# Antibody Fv mutations against a Rhizobium/Agrobacterium helix-turn-helix protein

Target, a helix-turn-helix protein from the Rhizobium/Agrobacterium group: MLSFQTLQIITSPSGEEMVVLSKKEFDALAARVEEYDEDADDIAVYDARKAELENQGDAGLMPLEVSQAILKGDSRLRAIRKYRGLSQVDLATASRTAQGHISDIEKSRRSLTDATAERLAAAMDVPAGWLKG

Starting Fv, numbered sequentially along each chain: VH: EVQLQESGPSLVKPSQTLSLTCSVTGDSITSNAWSWIRKFPGNKLEYMGYINSSGGALYHPSLKSRISITRDTSKNQYYLQLNSVTTEDTATYYCARNDGLYWGQGTSVTVSS VL: DIVLTQSPATLSVTPGDSVSLSCRASQSVEEVLHWYQQKSHESPRLLIKYASDLMSGIPSRFSGSGSGTDFTLSINSVETEDFGMYFCQQGLFFPTTFGGGTKLEIK

Predicted complex (target, then binder):
């Protein structure tokens, strides 16, 4: 629940009500709105992932366990990593990839380049095509 | 608001163990990865290692024989232990969330006889 | 380990000048290059992630560019609060590494 300590309502000459907030409170609201948009993005991500798997025609090439984890919301990297029984630390060690970047990819904050996909796939002993989709 | 605070000694003798604590408020240490970084005289930064949300740790290869990063989830704290220190370990030590967004204020540690 | 070479080591400028700081990596780090500011007696402050993504709350006079091995941090019209150290960090390979820094100082 948002609470505003400095909330003021002013009325324009045309009768429109406007709100005056402190910058601190506005920044906090903006951050919560960004978090809310991420929740809406989760629903859109599910629909997009389902459509992508169907359109690529390679769902039968990945193990069912991996495809199901992707449909339930895991990124491709997270689903494959878990399928191989690797922790993020195990993958970071095997691939020499920094944990922060692995985390950003798994949380869908960054896309995966072909070069990094090949390195991660080799570390997990899977075809790079599972990551490149 | 996420806040990190380093604590520990400011002076350690050579061959002893440096032990530092990072106290975290505003975030759970099990929700993120947490790192130790140090800045040497001359402004050179070194990433020492991190502890993952699951409790696994990974260390800079040059330190892995003498470093340990651990945590106590009930206290929401994580720790640096650096064994067998020399004067070359004199630095300002920072704890930080591993995404780089939140840092402690730093604690200056001198290794001297 | 990936070596990041920052140049110049020191920039002496007058407020209002526009400047560019260089970071060169010993091998490609793709776009996974981050920029920090550190003022005297303060902790590092993340300015830019992934070469060009400006962090929330950072003034728009800061911008970043580059990919692969060559990266630039630009400050358009330097202000007095901008003086201090600037570090680049590659975040692709473990161990993550920092550049040696550029000191931005008043002329």
């Amino acid at each position: 629940m948002l609470s505003f300590q400095t909330l003021q309502i002013i009325t324009s000459p045309s009768g429109e009500e406007m709100v005056v907030l402190s910058k601190k409170e506005f920044d906090a609201l903006a951050a919560r709105v960004e978090e809310y948009d991420e929740d809406a993005d989760d629903i859109a991500v599910y629909d997009a992932r389902k459509a992508e798997l169907e359109n690529q025609g390679d769902a039968g090439l990945m193990p069912l366990e991996v495809s199901q984890a992707i449909l339930k919301g895991d990124s491709r990297l997270r689903a494959i990593r878990k399928y191989r029984g690797l922790s993020q630390v195990d993958l970071a060690t095997a691939s020499r990839t920094a944990q922060g970047h692995i985390s950003d990819i798994e949380k869908s904050r960054r896309s995966l380049t072909d070069a990094t996909a090949e390195r991660l796939a080799a570390a997990m002993d899977v075809p790079a095509g599972w990551l490149k989709g | 608001e996420v806040q990190l605070q380093e604590s520990g000694p400011s002076l350690v003798k050579p061959s002893q163990t440096l032990s530092l604590t990072c106290s975290v408020t505003g975030d759970s240490i099990t929700s993120n990865a947490w790192s130790w970084i140090r800045k040497f005289p001359g402004n050179k930064l070194e990433y020492m290692g991190y502890i993952n949300s699951s409790g696994g740790a990974l260390y800079h290869p040059s330190l892995k024989s003498r470093i340990s990063i651990t945590r106590d989830t009930s206290k929401n704290q994580y720790y640096l232990q650096l064994n067998s220190v020399t004067t070359e370990d004199t630095a300002t030590y920072y704890c930080a969330r591993n995404d780089g967004l939140y840092w402690g204020q730093g604690t200056s540690v001198t290794v001297s006889s | 380990d990936i070596v990041l070479t920052q140049s110049p080591a020191t920039l002496s400028v007058t407020p209002g000048d526009s400047v560019s700081l260089s970071c060169r990596a010993s091998q490609s780090v793709e776009e996974v290059l981050h920029w920090y500011q550190q003022k005297s007696h303060e902790s590092p402050r993340l300015l830019i992630k992934y070469a060009s993504d400006l962090m929330s709350g950072i003034p728009s006079r800061f911008s970043g560019s580059g990919s692969g091995t060559d990266f630039t941090l630009s400050i358009n019209s330097v202000e007095t609060e901008d003086f201090g150290m600037y570090f680049c960090q590659q975040g692709l390979f473990f161990p993550t590494t920092f550049g040696g820094g550029t000191k931005l100082e008043i002329k």

The structures here were predicted, and every verdict on binding was computed from them rather than measured.

## Light-chain F94I

Light-chain F94I left predicted binding about the same. In CDR-L3, F94 had made a backbone-to-backbone hydrogen bond with target R96. Isoleucine kept it, added another hydrogen bond and packed against target A92, R96, T97 and A98. Meanwhile, the hydrogen bond to target Q99 passed from heavy-chain N98 to heavy-chain Y50. The extra contacts brought no net benefit, and the starting Fv remained the running best.

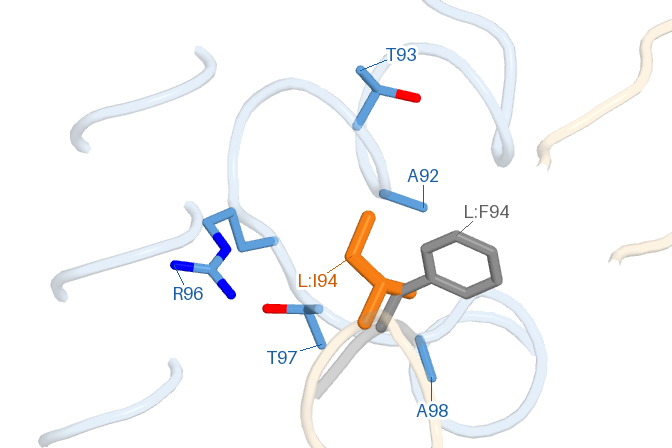
Light-chain F94I beside target A92, T93 and R96 to A98, with the old side chain gray, the new one orange and target residues blue. Here and below, any dashes link polar atoms that lie close in one sampled model; a bond that most other predictions lack is treated as absent in the text.

## Light-chain Y50F and F93R

Light-chain Y50F with F93R made a far poorer predicted binder, with no reliable pose. Y50, in CDR-L2, had hydrogen-bonded to target H101 and D104 and packed against both and R110. F93, in CDR-L3, had rested on target R119. Phenylalanine lacks tyrosine's hydroxyl, and the new arginine would put one positive charge near another. Either could have been responsible, and both were dropped.

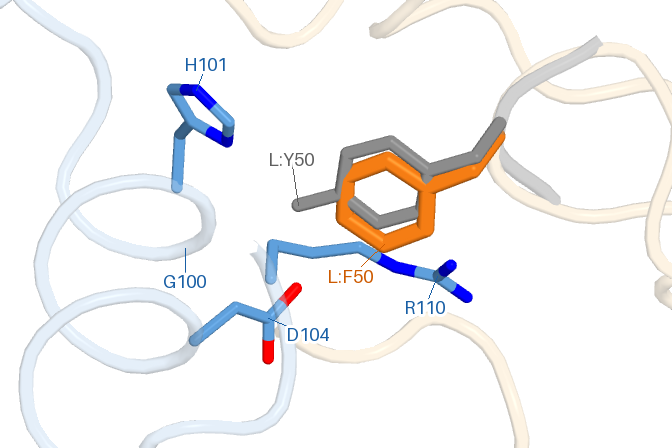
Light-chain Y50F, overlaid on the earlier design's pose, with target G100, H101, D104 and R110.

## Light-chain E31S and Y50H

Combining light-chain E31S and Y50H also gave a much poorer predicted binder that could not be placed confidently. E31, in CDR-L1, had only grazed target T113, so suspicion fell more on Y50H. Histidine is shorter than tyrosine and may not have spanned target H101, D104 and R110, although this design could not separate the two mutations.

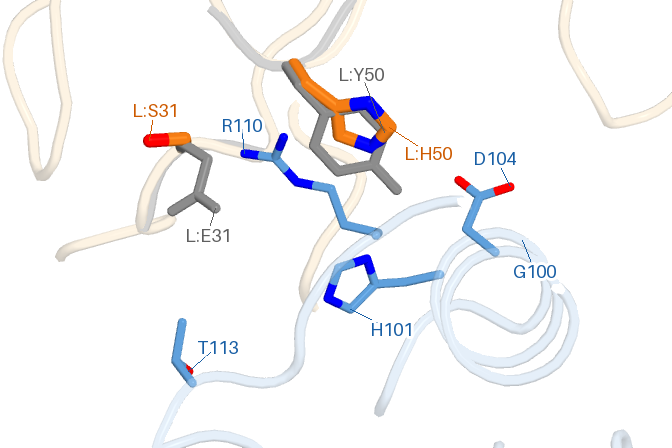
Light-chain Y50H and E31S with target G100, H101, D104, R110 and T113.

## Heavy-chain N98D and L101V

With heavy-chain N98D and L101V, both in CDR-H3, the Fv became a better predicted binder and the new running best. N98 had hydrogen-bonded to target Q99, whereas aspartate only brushed target Q99 and G100. Neither leucine nor valine at heavy-chain 101 made lasting target contact. The contacts did not explain the gain, but that hydrogen bond was evidently dispensable. Both mutations were carried forward.

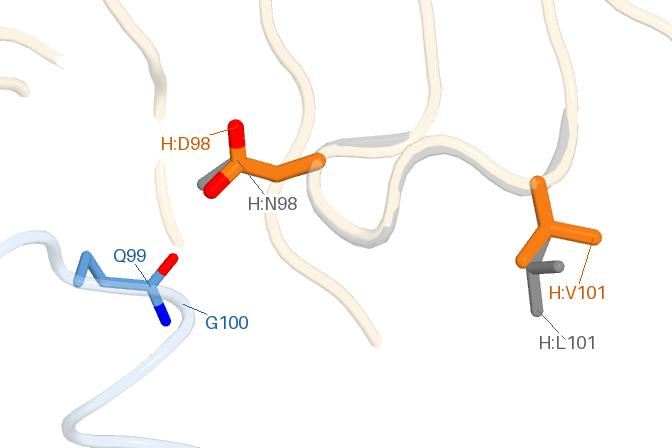
Heavy-chain N98D and L101V with target Q99 and G100.

## Light-chain Y50R and D53N

The design carrying light-chain Y50R and D53N was a far poorer predicted binder and had no dependable pose. D53, in CDR-L2, had formed a salt bridge with target R110, which neutral asparagine cannot do. Arginine also replaced the ring that had lain against R110 with a like charge. Together they probably made this loop a poor electrostatic match.

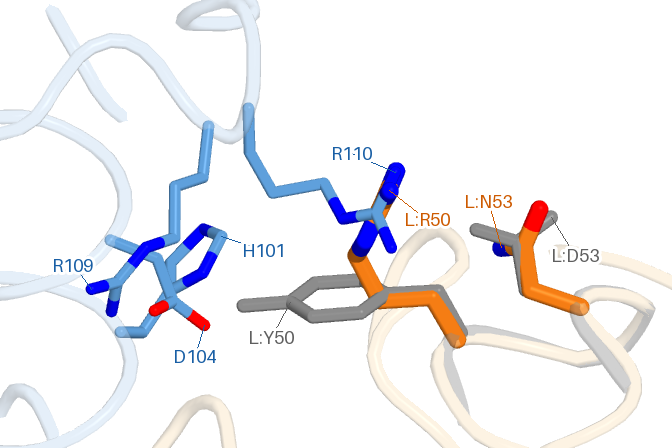
Light-chain Y50R and D53N, overlaid on the earlier design's pose, with target H101, D104, R109 and R110.

## Heavy-chain L58K and D98E

Heavy-chain L58K plus D98E produced a much poorer predicted binder, again without a trustworthy pose. L58, in CDR-H2, had packed against V89 on a target helix, and D98 had lightly touched target Q99 and G100. Lysine may have suited that site badly, or the longer glutamate may have crowded the interface. Neither was kept.

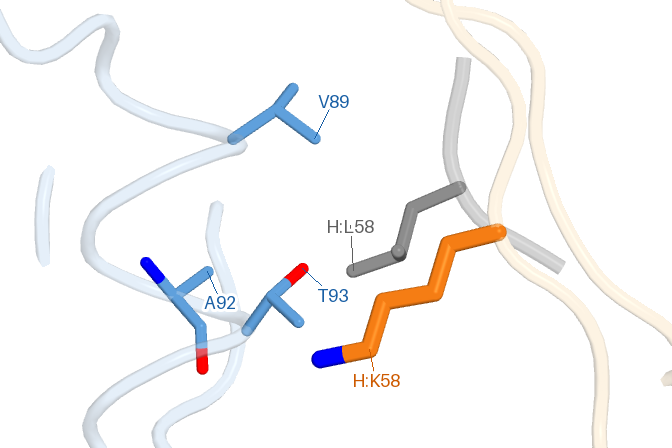
Heavy-chain L58K with target V89, A92 and T93.

## Light-chain G91D and F93E

Light-chain G91D and F93E together made a far poorer predicted binder, whose position on the target was uncertain. G91 had sat just within reach of target A98 and H101, where there may have been no room for a side chain. Glutamate might have been expected to pair with target R119, but it removed the ring that F93 had laid against that arginine. Any benefit from the charge was not enough to rescue the pair.

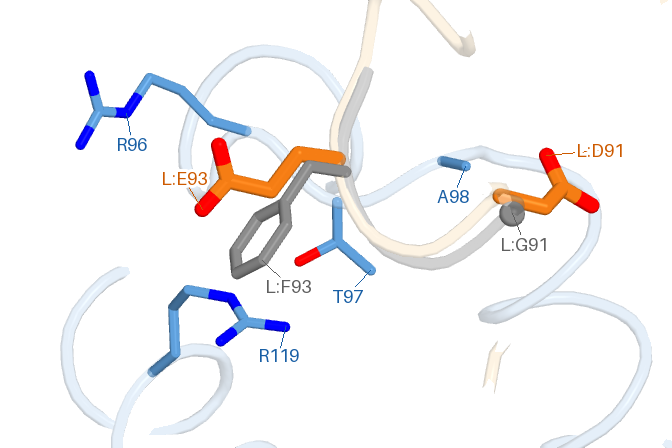
Light-chain F93E and G91D with target R96, T97, A98 and R119.

## Light-chain Y50W and F94L

Pairing light-chain Y50W with F94L gave neither a better nor a poorer predicted binder. Tryptophan lost tyrosine's contacts with target H101 and D104 but still packed against R110. Leucine kept the backbone hydrogen bond to target R96 and, like isoleucine earlier, packed against A92 and R96 to A98. Heavy-chain Y50 gained a hydrogen bond to target Q99 and lost its packing on V89.

The light-chain Y50 hydrogen bonds were therefore not essential in this combination. A large ring against target R110 may have mattered more, though F94L could have offset a loss. The running best was unchanged.

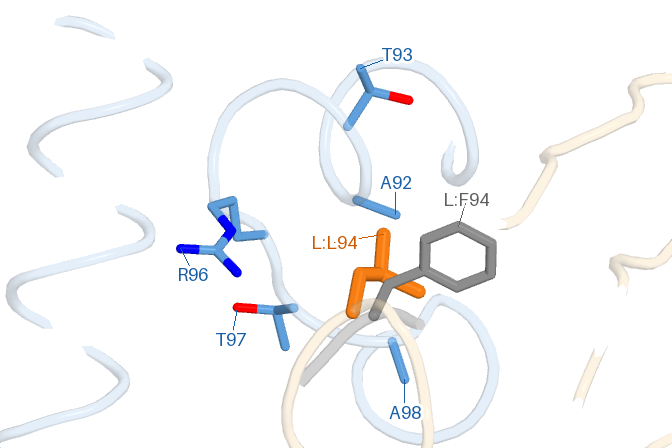
Light-chain F94L with target A92, T93, R96, T97 and A98.

## Heavy-chain L58R and light-chain Y50H

Heavy-chain L58R with light-chain Y50H yielded a far poorer predicted binder, and no convincing pose emerged. The leucine against target V89 and the tyrosine against target H101, D104 and R110 were replaced at once. Both a positive charge at heavy-chain 58 and histidine at light-chain 50 had appeared in earlier poor designs, but never alone, so the blame remained unassigned.

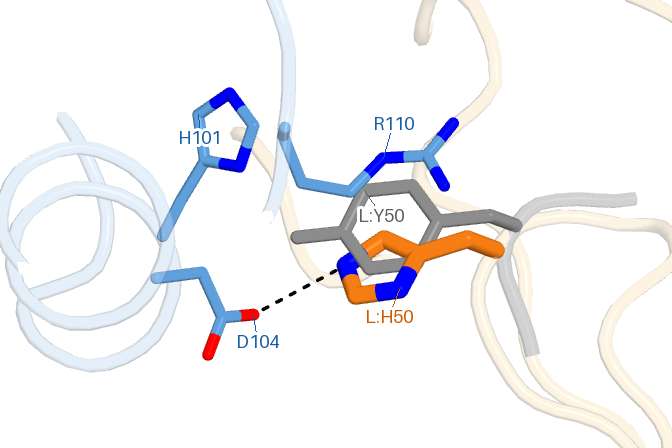
Light-chain Y50H with target H101, D104 and R110.

## Heavy-chain Y50M

On its own, heavy-chain Y50M made a better predicted binder. In the running best, this CDR-H2 tyrosine had packed against target V89 and Q99. Methionine kept only the Q99 contact, while light-chain F94 gained packing against target R96. The slimmer, more flexible side chain may have let neighboring CDR-L3 settle closer to the target loop. This design became the running best.

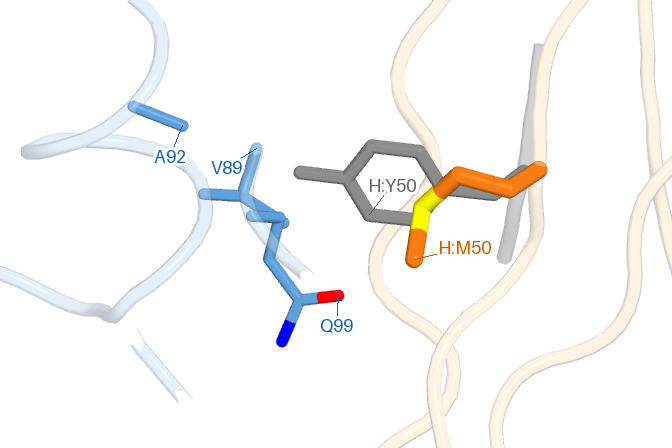
Heavy-chain Y50M with target V89, A92 and Q99.

## Heavy-chain N32D

Predicted binding was essentially unchanged by heavy-chain N32D. Neither asparagine nor aspartate at this CDR-H1 position touched the target consistently, so the charge apparently had no partner. It was not kept.

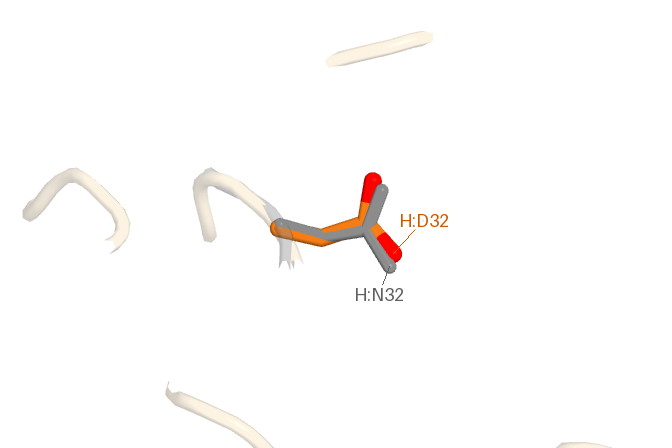
Heavy-chain N32D, with no target residue near enough to draw.

## Heavy-chain S31D

Heavy-chain S31D likewise gave a comparable predicted binder. This neighboring position had no persistent target contact before or after, suggesting that this part of CDR-H1 lay outside the interface. Serine stayed.

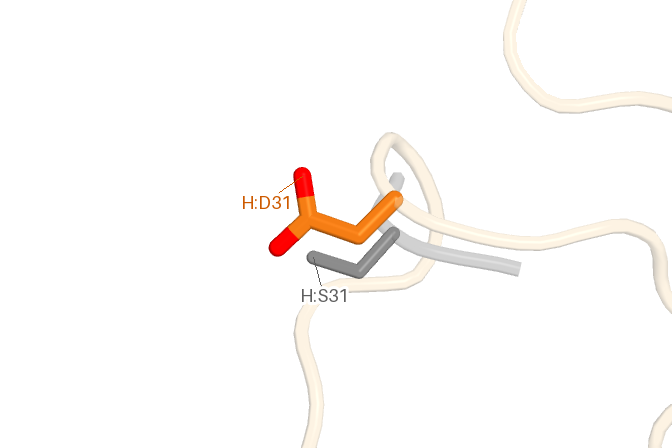
Heavy-chain S31D, with no target residue close enough to show.

## Heavy-chain N52D and L58E

Heavy-chain N52D and L58E left the Fv about level as a predicted binder. N52 had skimmed target V89 and Q99, while aspartate packed against V89. Glutamate traded leucine's packing on V89 for glancing contacts with target V89, A92, T93, T97 and Q99. Heavy-chain M50 also reached V89, and light-chain Y50 gained packing on target D104.

Neighbors may thus have covered for the leucine. Acidic residues were tolerated here, in contrast to the designs with lysine or arginine at heavy-chain 58, but the pair was not carried forward.

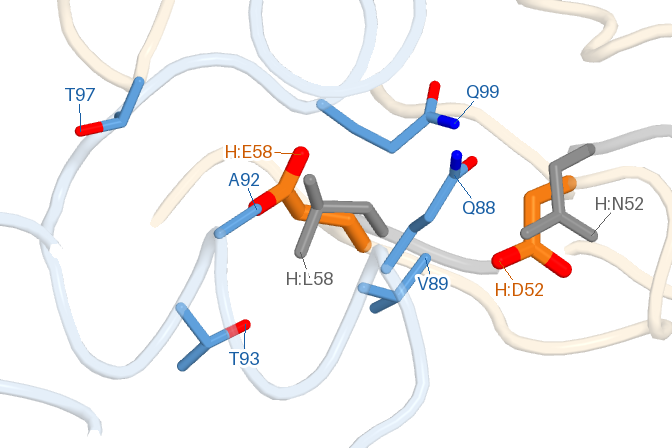
Heavy-chain L58E and N52D with target Q88, V89, A92, T93, T97 and Q99.

## Heavy-chain S54E and light-chain V32A

Heavy-chain S54E with light-chain V32A gave a better predicted binder, and both were kept. Heavy-chain 54, in CDR-H2, had no regular target contact as either residue. V32, in CDR-L1, had packed against target H101. Alanine gave that up, while light-chain Y50 gained packing against target D104. The smaller side chain may have made room for the tyrosine, or the glutamate may have helped through longer-range electrostatics. Neither mutation was tested alone.

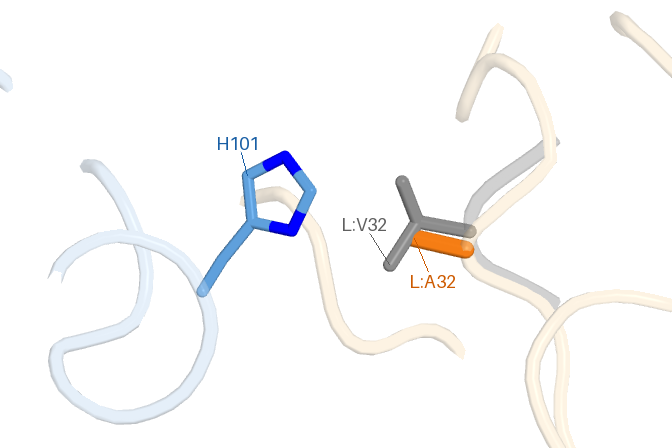
Light-chain V32A with target H101.

## What this target wants from a binder

The best design overall carried heavy-chain Y50M, S54E, N98D and L101V and light-chain V32A. It was a far better predicted binder than the starting Fv, with a confidently modelled interface.

Final Fv: VH: EVQLQESGPSLVKPSQTLSLTCSVTGDSITSNAWSWIRKFPGNKLEYMGMINSEGGALYHPSLKSRISITRDTSKNQYYLQLNSVTTEDTATYYCARDDGVYWGQGTSVTVSS VL: DIVLTQSPATLSVTPGDSVSLSCRASQSVEEALHWYQQKSHESPRLLIKYASDLMSGIPSRFSGSGSGTDFTLSINSVETEDFGMYFCQQGLFFPTTFGGGTKLEIK

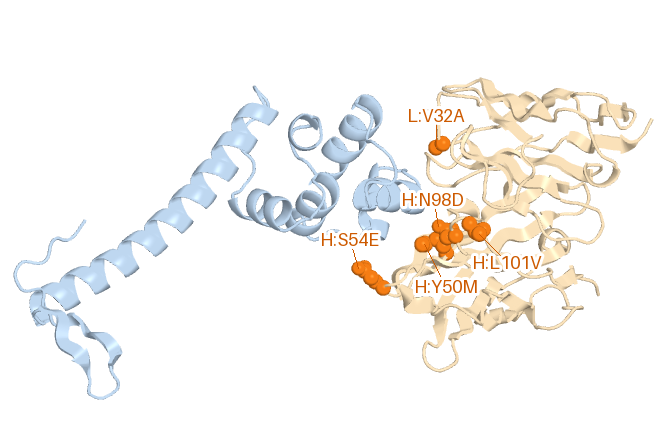
The final complex, with the target pale blue, the binder pale orange and the side chains that differ from the start as orange spheres.

The predictions favored an interface carried mostly by the light chain. Light-chain 50 appeared to need a large aromatic against target R110, with tyrosine also hydrogen-bonding to H101 and D104. Acidic light-chain D53 paired with target R110, and light-chain E30 hydrogen-bonded to target T113 and T116. In CDR-L3, the backbones of L92 and F94 bonded to target A98 and R96, and F93 covered target R119. Light-chain 94 accepted each bulky hydrophobic residue tried.

On the heavy chain, the predictions favored methionine over tyrosine at 50, against target Q99, the only gain traced to a single mutation. Heavy-chain L58 packed on target V89, although glutamate was tolerated there alongside N52D. Extra contacts did not reliably help, and acidic residues at heavy-chain 31 or 32 added nothing.

On the evidence of paired mutations only, the predictions favored avoiding phenylalanine, histidine or arginine at light-chain 50, loss of the charge at light-chain 53, charged residues at light-chain 91 or 93, and positive charge at heavy-chain 58.